# Substitutions in a minibinder against an Anaerococcus phosphoesterase

The target was a phosphoesterase from Anaerococcus, possibly a single domain of it.

Target sequence: MKILVTSDTHGMYDAISDYILSHDDIDLLIHAGDGLEDVEKIYYETGIAHYAVKGNNDYFIEEDYEKVINLGDKKIFLSHGHRYNIDFTYENILEKAKQESCDIIIFGHIHKYVNEIKNGILLLNPGSPYLARDGFYGFVILEIDDKIKLNRIELN

Starting binder, 64 residues: MKEERKEERLKKLKKEVEKKSKELVEKYYGPGAAKKYTIKEAFSNPKLQKEMKAMVKRLRKKYQ

Folding the sequences together gives this model.
Amino acid sequence: MKILVTSDTHGMYDAISDYILSHDDIDLLIHAGDGLEDVEKIYYETGIAHYAVKGNNDYFIEEDYEKVINLGDKKIFLSHGHRYNIDFTYENILEKAKQESCDIIIFGHIHKYVNEIKNGILLLNPGSPYLARDGFYGFVILEIDDKIKLNRIELN
Amino acid sequence: MKEERKEERLKKLKKEVEKKSKELVEKYYGPGAAKKYTIKEAFSNPKLQKEMKAMVKRLRKKYQ
């Protein structure tokens, strides 16, 4: 299963739609917040199955702030992170993911790529394809099969 | 393509995608299913989703 993971798109959706349309093996879009309108537009352009959560800049679209998603034998905690003090610590979101028995945390908000394992839980932030704070303007392809594989896709 | 033309195309795509989404839900879950369930609730069905992606790709070419 191949998953396009993005976050904090802030009005940039065209490049993501184009990637999905040119790569017919993308099964799912996951969006970690601050781009609910972008997800809607991507869906109407591509028909892709998706999960999205509400970020701190998503004002008018009704959506959950967090989700627990089962994908194969992996359990994903999806949250923008702004409600978990993510600017300063991972401890709050790690505690919540542990309570939900999650294997993976996908989050956003800080506009920086994160790929770390803490307490046996994968912390993944895809960064921002448009408003990056770490110089990486892109998203992540997450593969869940027997193993977890991550590929960073940089947009030019 | 100008921003205004892109917005008009997206508006047309939205209408057709919503219609086709209901048809696919009923194809896979039976008559009347689209009154109870949305396409989002069927996102876990890989065969339905593959059909949906292929259909939207064709619709997008139609409205270039």

The site on the target combined helical tyrosines (Tyr13, Tyr43, Tyr44), acidic residues (Asp14, Asp18, Asp24, Glu45) and a loop and strand running from Gly47 to Tyr51. The binder's first helix lay along the helical tyrosines, its second reached target Ala49 and His50, and its third covered the loop and target Leu21.

Every structure and effect described here was computed, not measured. Each variant was made from, and compared with, the best design so far, called the incumbent. All substitutions were in the binder.

## 1. p.Gln49His

In this variant, predicted binding was far weaker than in the starting design, which remained the incumbent. Binder Gln49, on helix 3, had rested against target Ala49. With the more rigid histidine, the binder could not be placed reliably, leaving no contacts to explain the loss.

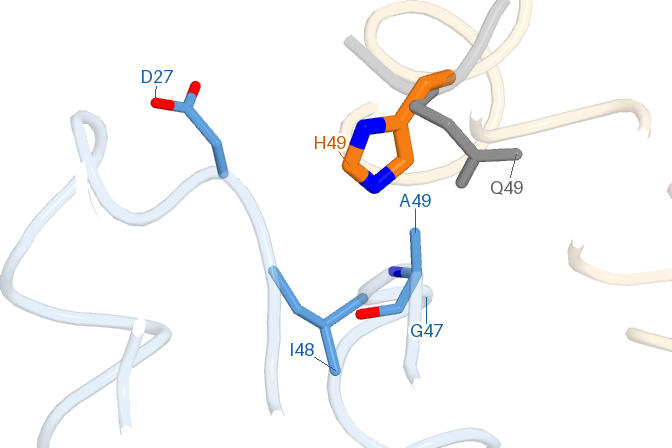
Position 49 near target Asp27 and Ala49, with the old glutamine gray, the new histidine orange and target residues blue. Only one of the repeated predictions is pictured each time, with dashes for its possible hydrogen bonds; the description keeps to bonds found in a majority of the models.

## 2. p.Glu18Asp and p.Pro31Lys

The predicted verdict on this pair was an improved binder, and both were carried forward. Binder Asp18 kept the hydrogen bond to target Tyr44 and also packed against it, perhaps because the shorter side chain allowed a closer fit. Binder loop position 31 made no lasting contact in either form. Elsewhere, binder Lys57 gained a salt bridge with target Asp24. Neither substitution could be credited alone.

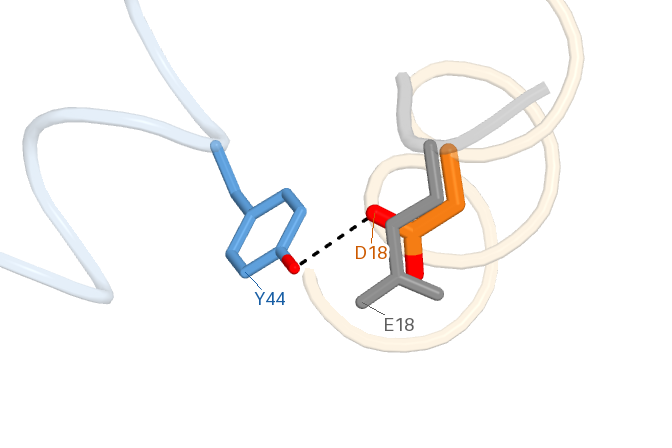
The p.Glu18Asp substitution beside target Tyr44.

## 3. p.Val17Leu, p.Phe43Thr and p.Arg60Lys

These substitutions sharply lowered predicted affinity and were discarded. Binder Val17 and Phe43 had both touched target Tyr43, while binder Arg60 had paired with target Asp18. No dependable complex emerged, possibly because all three helices had their contacts altered at once.

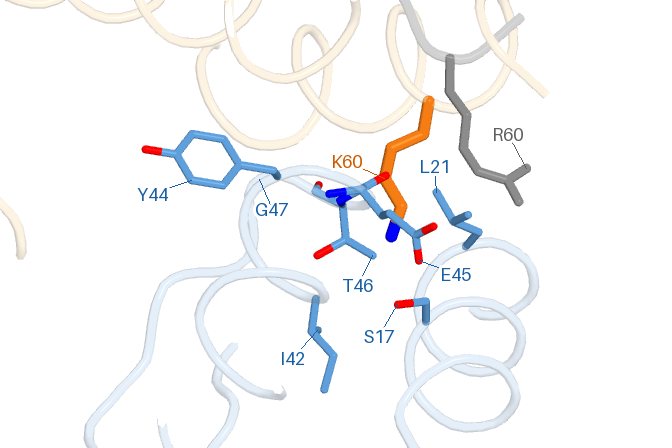
The p.Arg60Lys substitution overlaid on the earlier pose, near target Leu21 and Glu45.

## 4. p.Leu10Tyr and p.Lys57Leu

The predicted call was reduced binding, so the incumbent stayed. Binder Leu10 had lain against target Lys41 and Glu45; tyrosine kept the first contact, reached target Tyr44 and hydrogen-bonded to target Glu40. Binder Leu57 touched target Thr46 but could not keep the salt bridge to target Asp24. Binder Val17 and Met52 also lost target Tyr43, and these losses may have outweighed the gains.

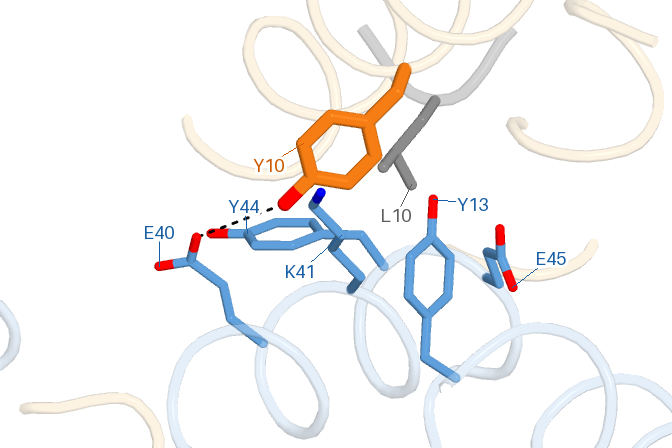
The p.Leu10Tyr substitution among target Glu40, Lys41, Tyr44 and Glu45.

## 5. p.Leu10Phe, p.Lys40Ala and p.Val56Ala

Under these substitutions, the modelled interface was about as strong as before, and none was kept. Binder Phe10 exchanged target Glu45 for Tyr44, and binder Ala40 settled against target Tyr51. Binder Val56 had spanned target Glu45 to Gly47, whereas alanine reached only target Thr46. Salt bridges were both made and broken elsewhere, and the changes apparently cancelled.

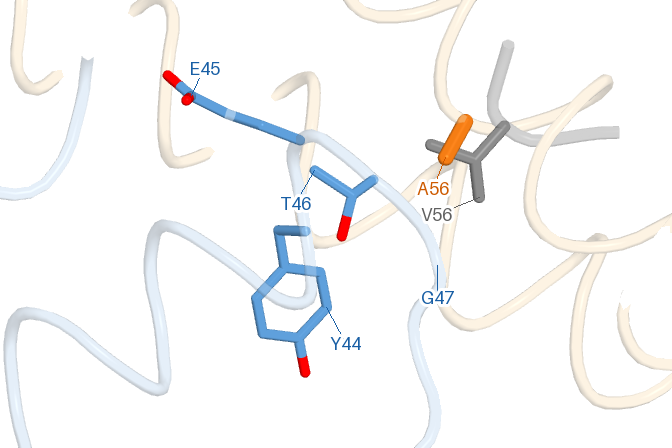
The p.Val56Ala substitution against target Tyr44 to Gly47.

## 6. p.Leu10Phe, p.Lys14Met and p.Arg60Tyr

Binding was expected to fall steeply relative to the incumbent, which was retained. Binder Leu10 and Lys14 had lined the target helix carrying Lys41 and Tyr44, and the variant had no trustworthy placement. Removing two positive charges opposite an acidic surface may have contributed, although no single substitution could be blamed.

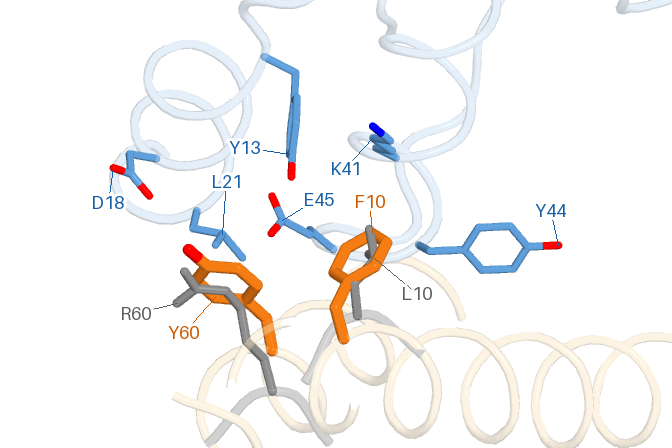
The p.Arg60Tyr and p.Leu10Phe substitutions overlaid on the earlier pose, near target Leu21, Lys41 and Glu45.

## 7. p.Ile39Ala and p.Lys53Trp

Predicted binding was much weaker in this variant, and it was dropped. Binder Ile39 had only grazed target Tyr43, but binder Lys53 had hydrogen-bonded to the target backbone at Ile26. A bulky indole may fit poorly where a slender amine reached into a loop, though no reliable structure confirmed this.

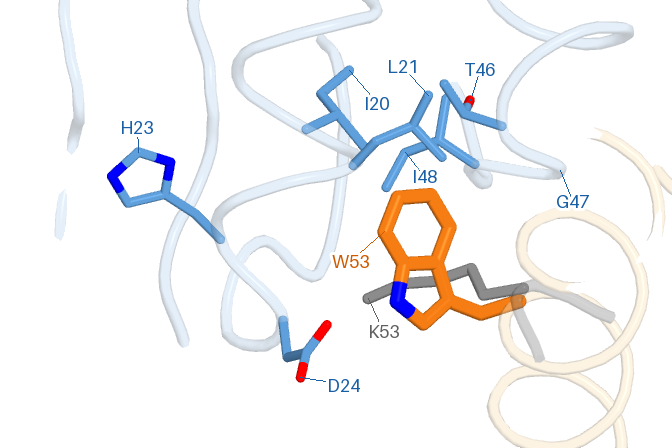
The p.Lys53Trp substitution overlaid on the earlier pose, near target Asp24 and Ile48.

## 8. p.Lys6Gln, p.Leu10Tyr and p.Val17Pro

The computed verdict was a severely impaired binder, which was set aside. Glutamine removed the charge with which binder Lys6 had paired with target Asp14. Proline, lacking a backbone amide hydrogen, may have distorted helix 1 where valine had met target Tyr43 and Tyr44. No convincing bound arrangement remained.

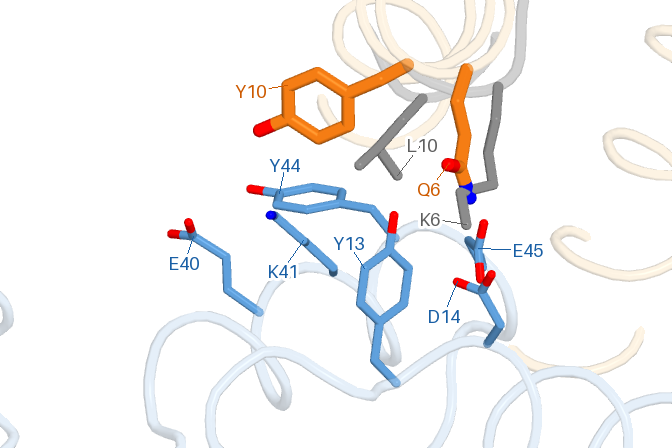
The p.Leu10Tyr and p.Lys6Gln substitutions overlaid on the earlier pose, near target Asp14 and Lys41.

## 9. p.Lys6Arg

This substitution raised predicted affinity and entered the incumbent. Lysine had engaged only target Asp14. Arginine packed against target Tyr13 and Asp14, hydrogen-bonded to the latter's backbone and formed salt bridges with target Asp18 and Glu45. Its broad guanidinium group probably suited the acid cluster by serving several partners. Binder Glu7 also gained a hydrogen bond to target Tyr13, while binder Arg9 lost its bridge to target Glu45.

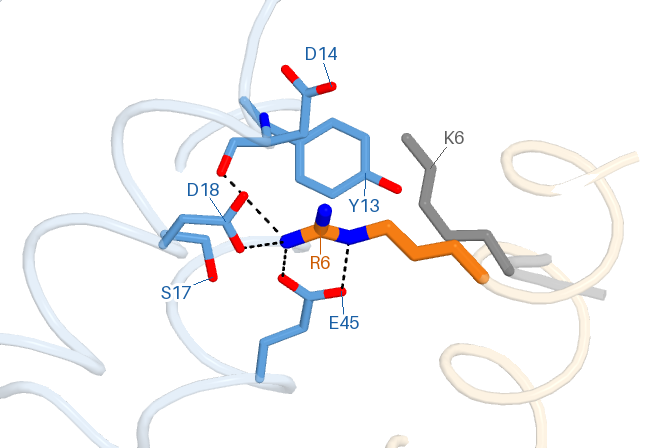
The p.Lys6Arg substitution among target Tyr13, Asp14, Asp18 and Glu45.

## 10. p.Arg6Asn, p.Lys14Trp and p.Met52Glu

The prediction was greatly reduced binding, and the variant was rejected. It found no definite position on the target. Short, neutral asparagine could not reproduce the salt bridges of binder Arg6, tryptophan added bulk by target Tyr44, and glutamate put a charge where methionine had covered target Tyr43 and Gly47. Any of these could have hurt.

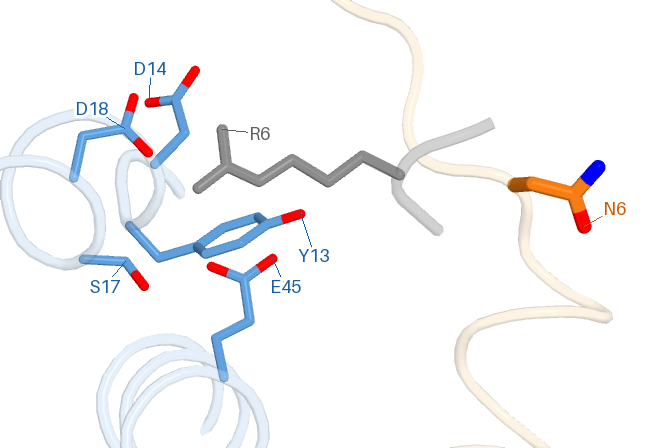
The p.Arg6Asn substitution overlaid on the earlier pose, near target Asp14, Asp18 and Glu45.

## 11. p.Phe43Asn, p.Lys53Arg and p.Val56Thr

With these substitutions the modelled interface became weaker, so the incumbent stood. Binder Asn43 traded aromatic packing on target Tyr43, Ala49 and His50 for a backbone hydrogen bond to target His50 and contact with target Tyr51. Binder Arg53 added a bond to the backbone of target Thr46, and binder Thr56 kept valine's partners. Reduced hydrophobic packing may have cost more than the new bonds returned.

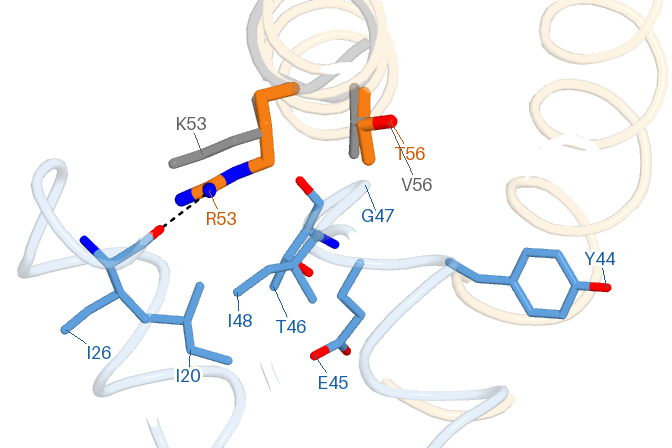
The p.Lys53Arg and p.Val56Thr substitutions near target Ile26, Thr46 and Gly47.

## 12. p.Phe43Met, p.Gln49His and p.Arg60Tyr

Binding was expected to increase relative to the incumbent, and all three were adopted. Binder His49 still touched target Ala49 and added hydrogen bonds to the target backbone at Gly47 and Ala49. Binder Met43 retained only target Ala49, while binder Tyr60 kept arginine's packing on target Leu21 and Glu45 without its backbone bond.

Binder His49 had fared badly alone in variant 1, as had Tyr60 in company in variant 6. The value of the histidine, at least, appeared to depend on the surrounding sequence.

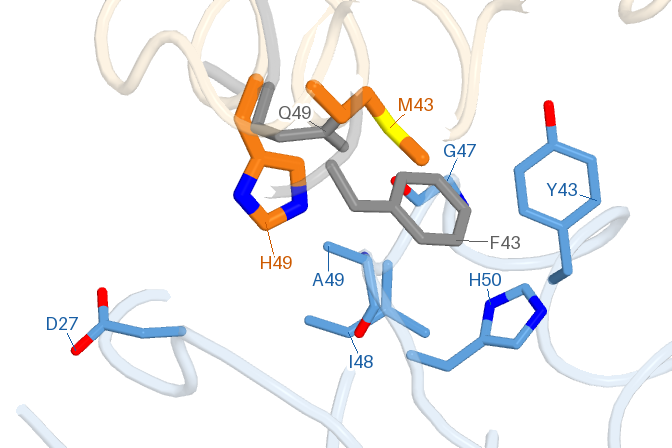
The p.Phe43Met and p.Gln49His substitutions near target Tyr43, Gly47 and Ala49.

## 13. p.Arg6Tyr

In this variant, predicted binding was weaker than in the incumbent, so arginine stayed. Tyrosine merely brushed target Tyr13 and Glu45 and had no charge to offer target Asp18 or Glu45, which probably explained the decline. Neighbouring binder Glu7 also lost its bonds to target Tyr13 and Lys41.

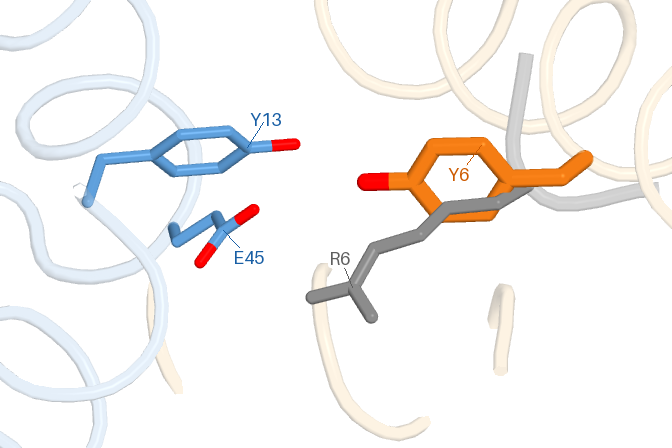
The p.Arg6Tyr substitution near target Tyr13 and Glu45, with the old binder overlaid on the new pose.

## 14. p.Arg6Tyr, p.Ile39Met and p.Val56His

The predicted verdict was a roughly equivalent binder, and the incumbent was kept. Binder Tyr6 again lacked salt bridges but now hydrogen-bonded to target Glu45. Binder Met39 lay across target Ala49 to Tyr51, and binder His56 bonded to the target backbone at Tyr43, Tyr44 and Gly47, as valine's side chain could not. Together, these two seemed to offset the loss of arginine.

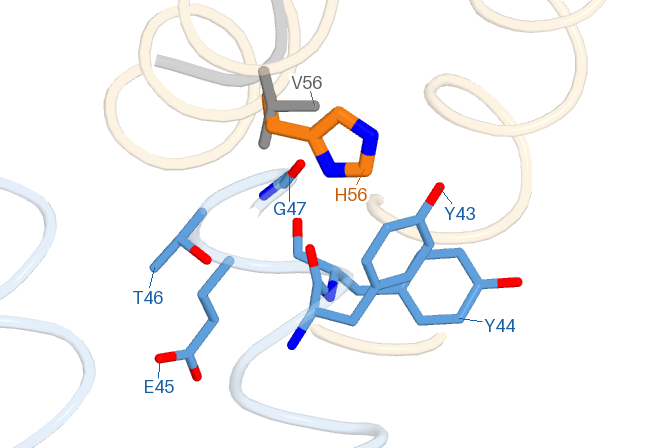
The p.Val56His substitution against target Tyr43 to Gly47.

## 15. p.Met1Ser, p.Ile39Val and p.Lys40Gln

This combination raised predicted affinity and became the incumbent. Where isoleucine had skimmed target Tyr43, binder Val39 packed against target Ala49, His50 and Tyr51. Binder Lys40 had sat near target Lys67, so neutral glutamine may have relieved repulsion. Binder position 1 had no persistent contact before or after. The separate contributions remained unresolved.

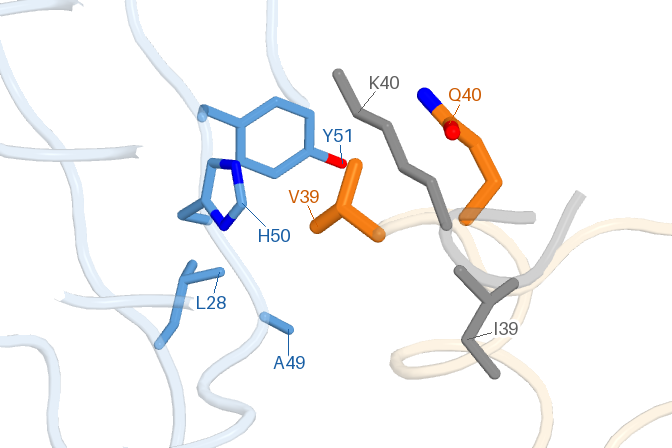
The p.Lys40Gln and p.Ile39Val substitutions near target Ala49 to Tyr51, with the old binder overlaid on the new pose.

## 16. p.Leu10Arg, p.Leu13Arg and p.Tyr60Leu

The predicted call was drastically reduced binding, and nothing was carried forward. All three original side chains had packed against target Glu45, and the variant could not be docked with confidence. Despite the nearby acid, the two leucine positions may have needed nonpolar packing more than charge, though losing the tyrosine ring could also have mattered.

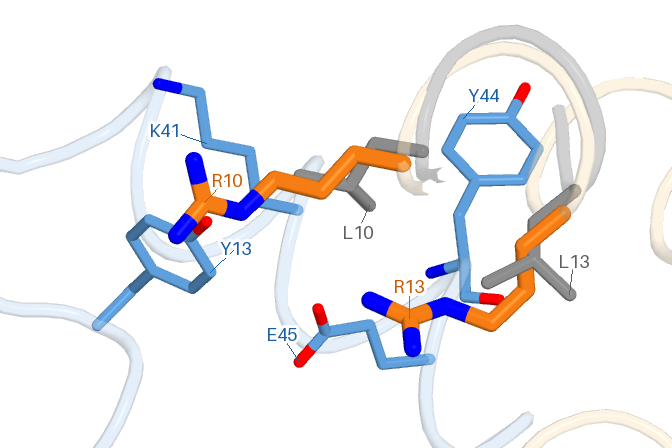
The p.Leu10Arg and p.Leu13Arg substitutions overlaid on the earlier pose, near target Tyr13, Lys41 and Glu45.

## 17. p.Asp18Trp

Under this substitution the modelled interface became far weaker, so aspartate was retained. Binder Asp18 had both hydrogen-bonded to and packed against target Tyr44, whereas tryptophan held no stable contact. Binder Met52 also lost target Tyr43. Since glutamate had made the hydrogen bond too, the position seemed to prefer an acceptor to a large ring.

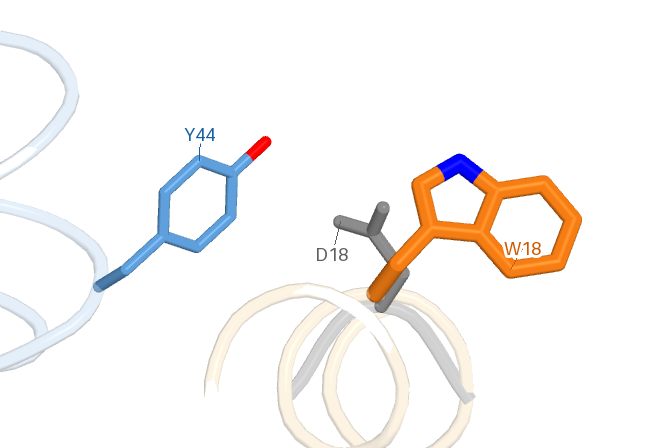
The p.Asp18Trp substitution beside target Tyr44.

## The final design and what the target favored

The best design was variant 15, predicted to bind far better than the start. It carried p.Met1Ser, p.Lys6Arg, p.Glu18Asp, p.Pro31Lys, p.Ile39Val, p.Lys40Gln, p.Phe43Met, p.Gln49His and p.Arg60Tyr.

Final sequence: SKEERREERLKKLKKEVDKKSKELVEKYYGKGAAKKYTVQEAMSNPKLHKEMKAMVKRLYKKYQ

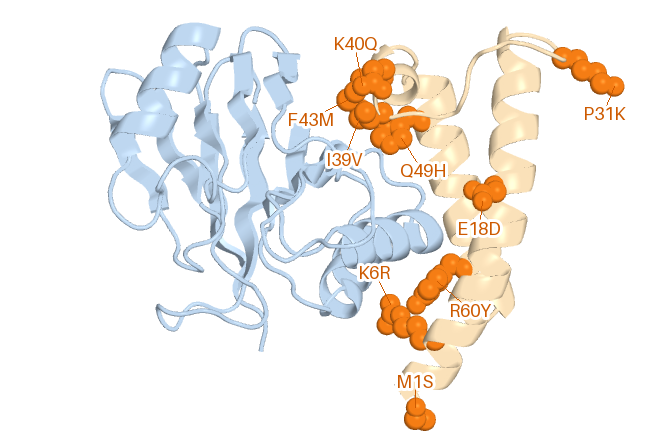
The final complex, with the target pale blue, the binder pale orange and side chains that differ from the start as orange spheres.

On binder helix 1, the predictions favored arginine at position 6, bridging target Asp18 and Glu45, and a small hydrogen-bond acceptor at position 18, facing target Tyr44. Single substitutions supported both. Between them, nonpolar binder Leu10, Leu13 and Val17 covered the target helix from Lys41 to Glu45.

Elsewhere the evidence came mostly from combined substitutions. On helix 2, the predictions favored a hydrophobic residue at position 39 against target Ala49 to Tyr51, with a neutral neighbour at 40. On helix 3, they favored donors to the target backbone (binder Lys53, Lys57 and, in a suitable context, His49), a salt bridge from position 57 to target Asp24, and packing by binder Met52, Val56 and Tyr60.

The predictions argued against tryptophan at binder position 18 and an uncompensated loss of charge at position 6. Less certainly, they disfavored proline within helix 1, a bulky ring at position 53, and charged side chains at packing positions 10, 13 and 52.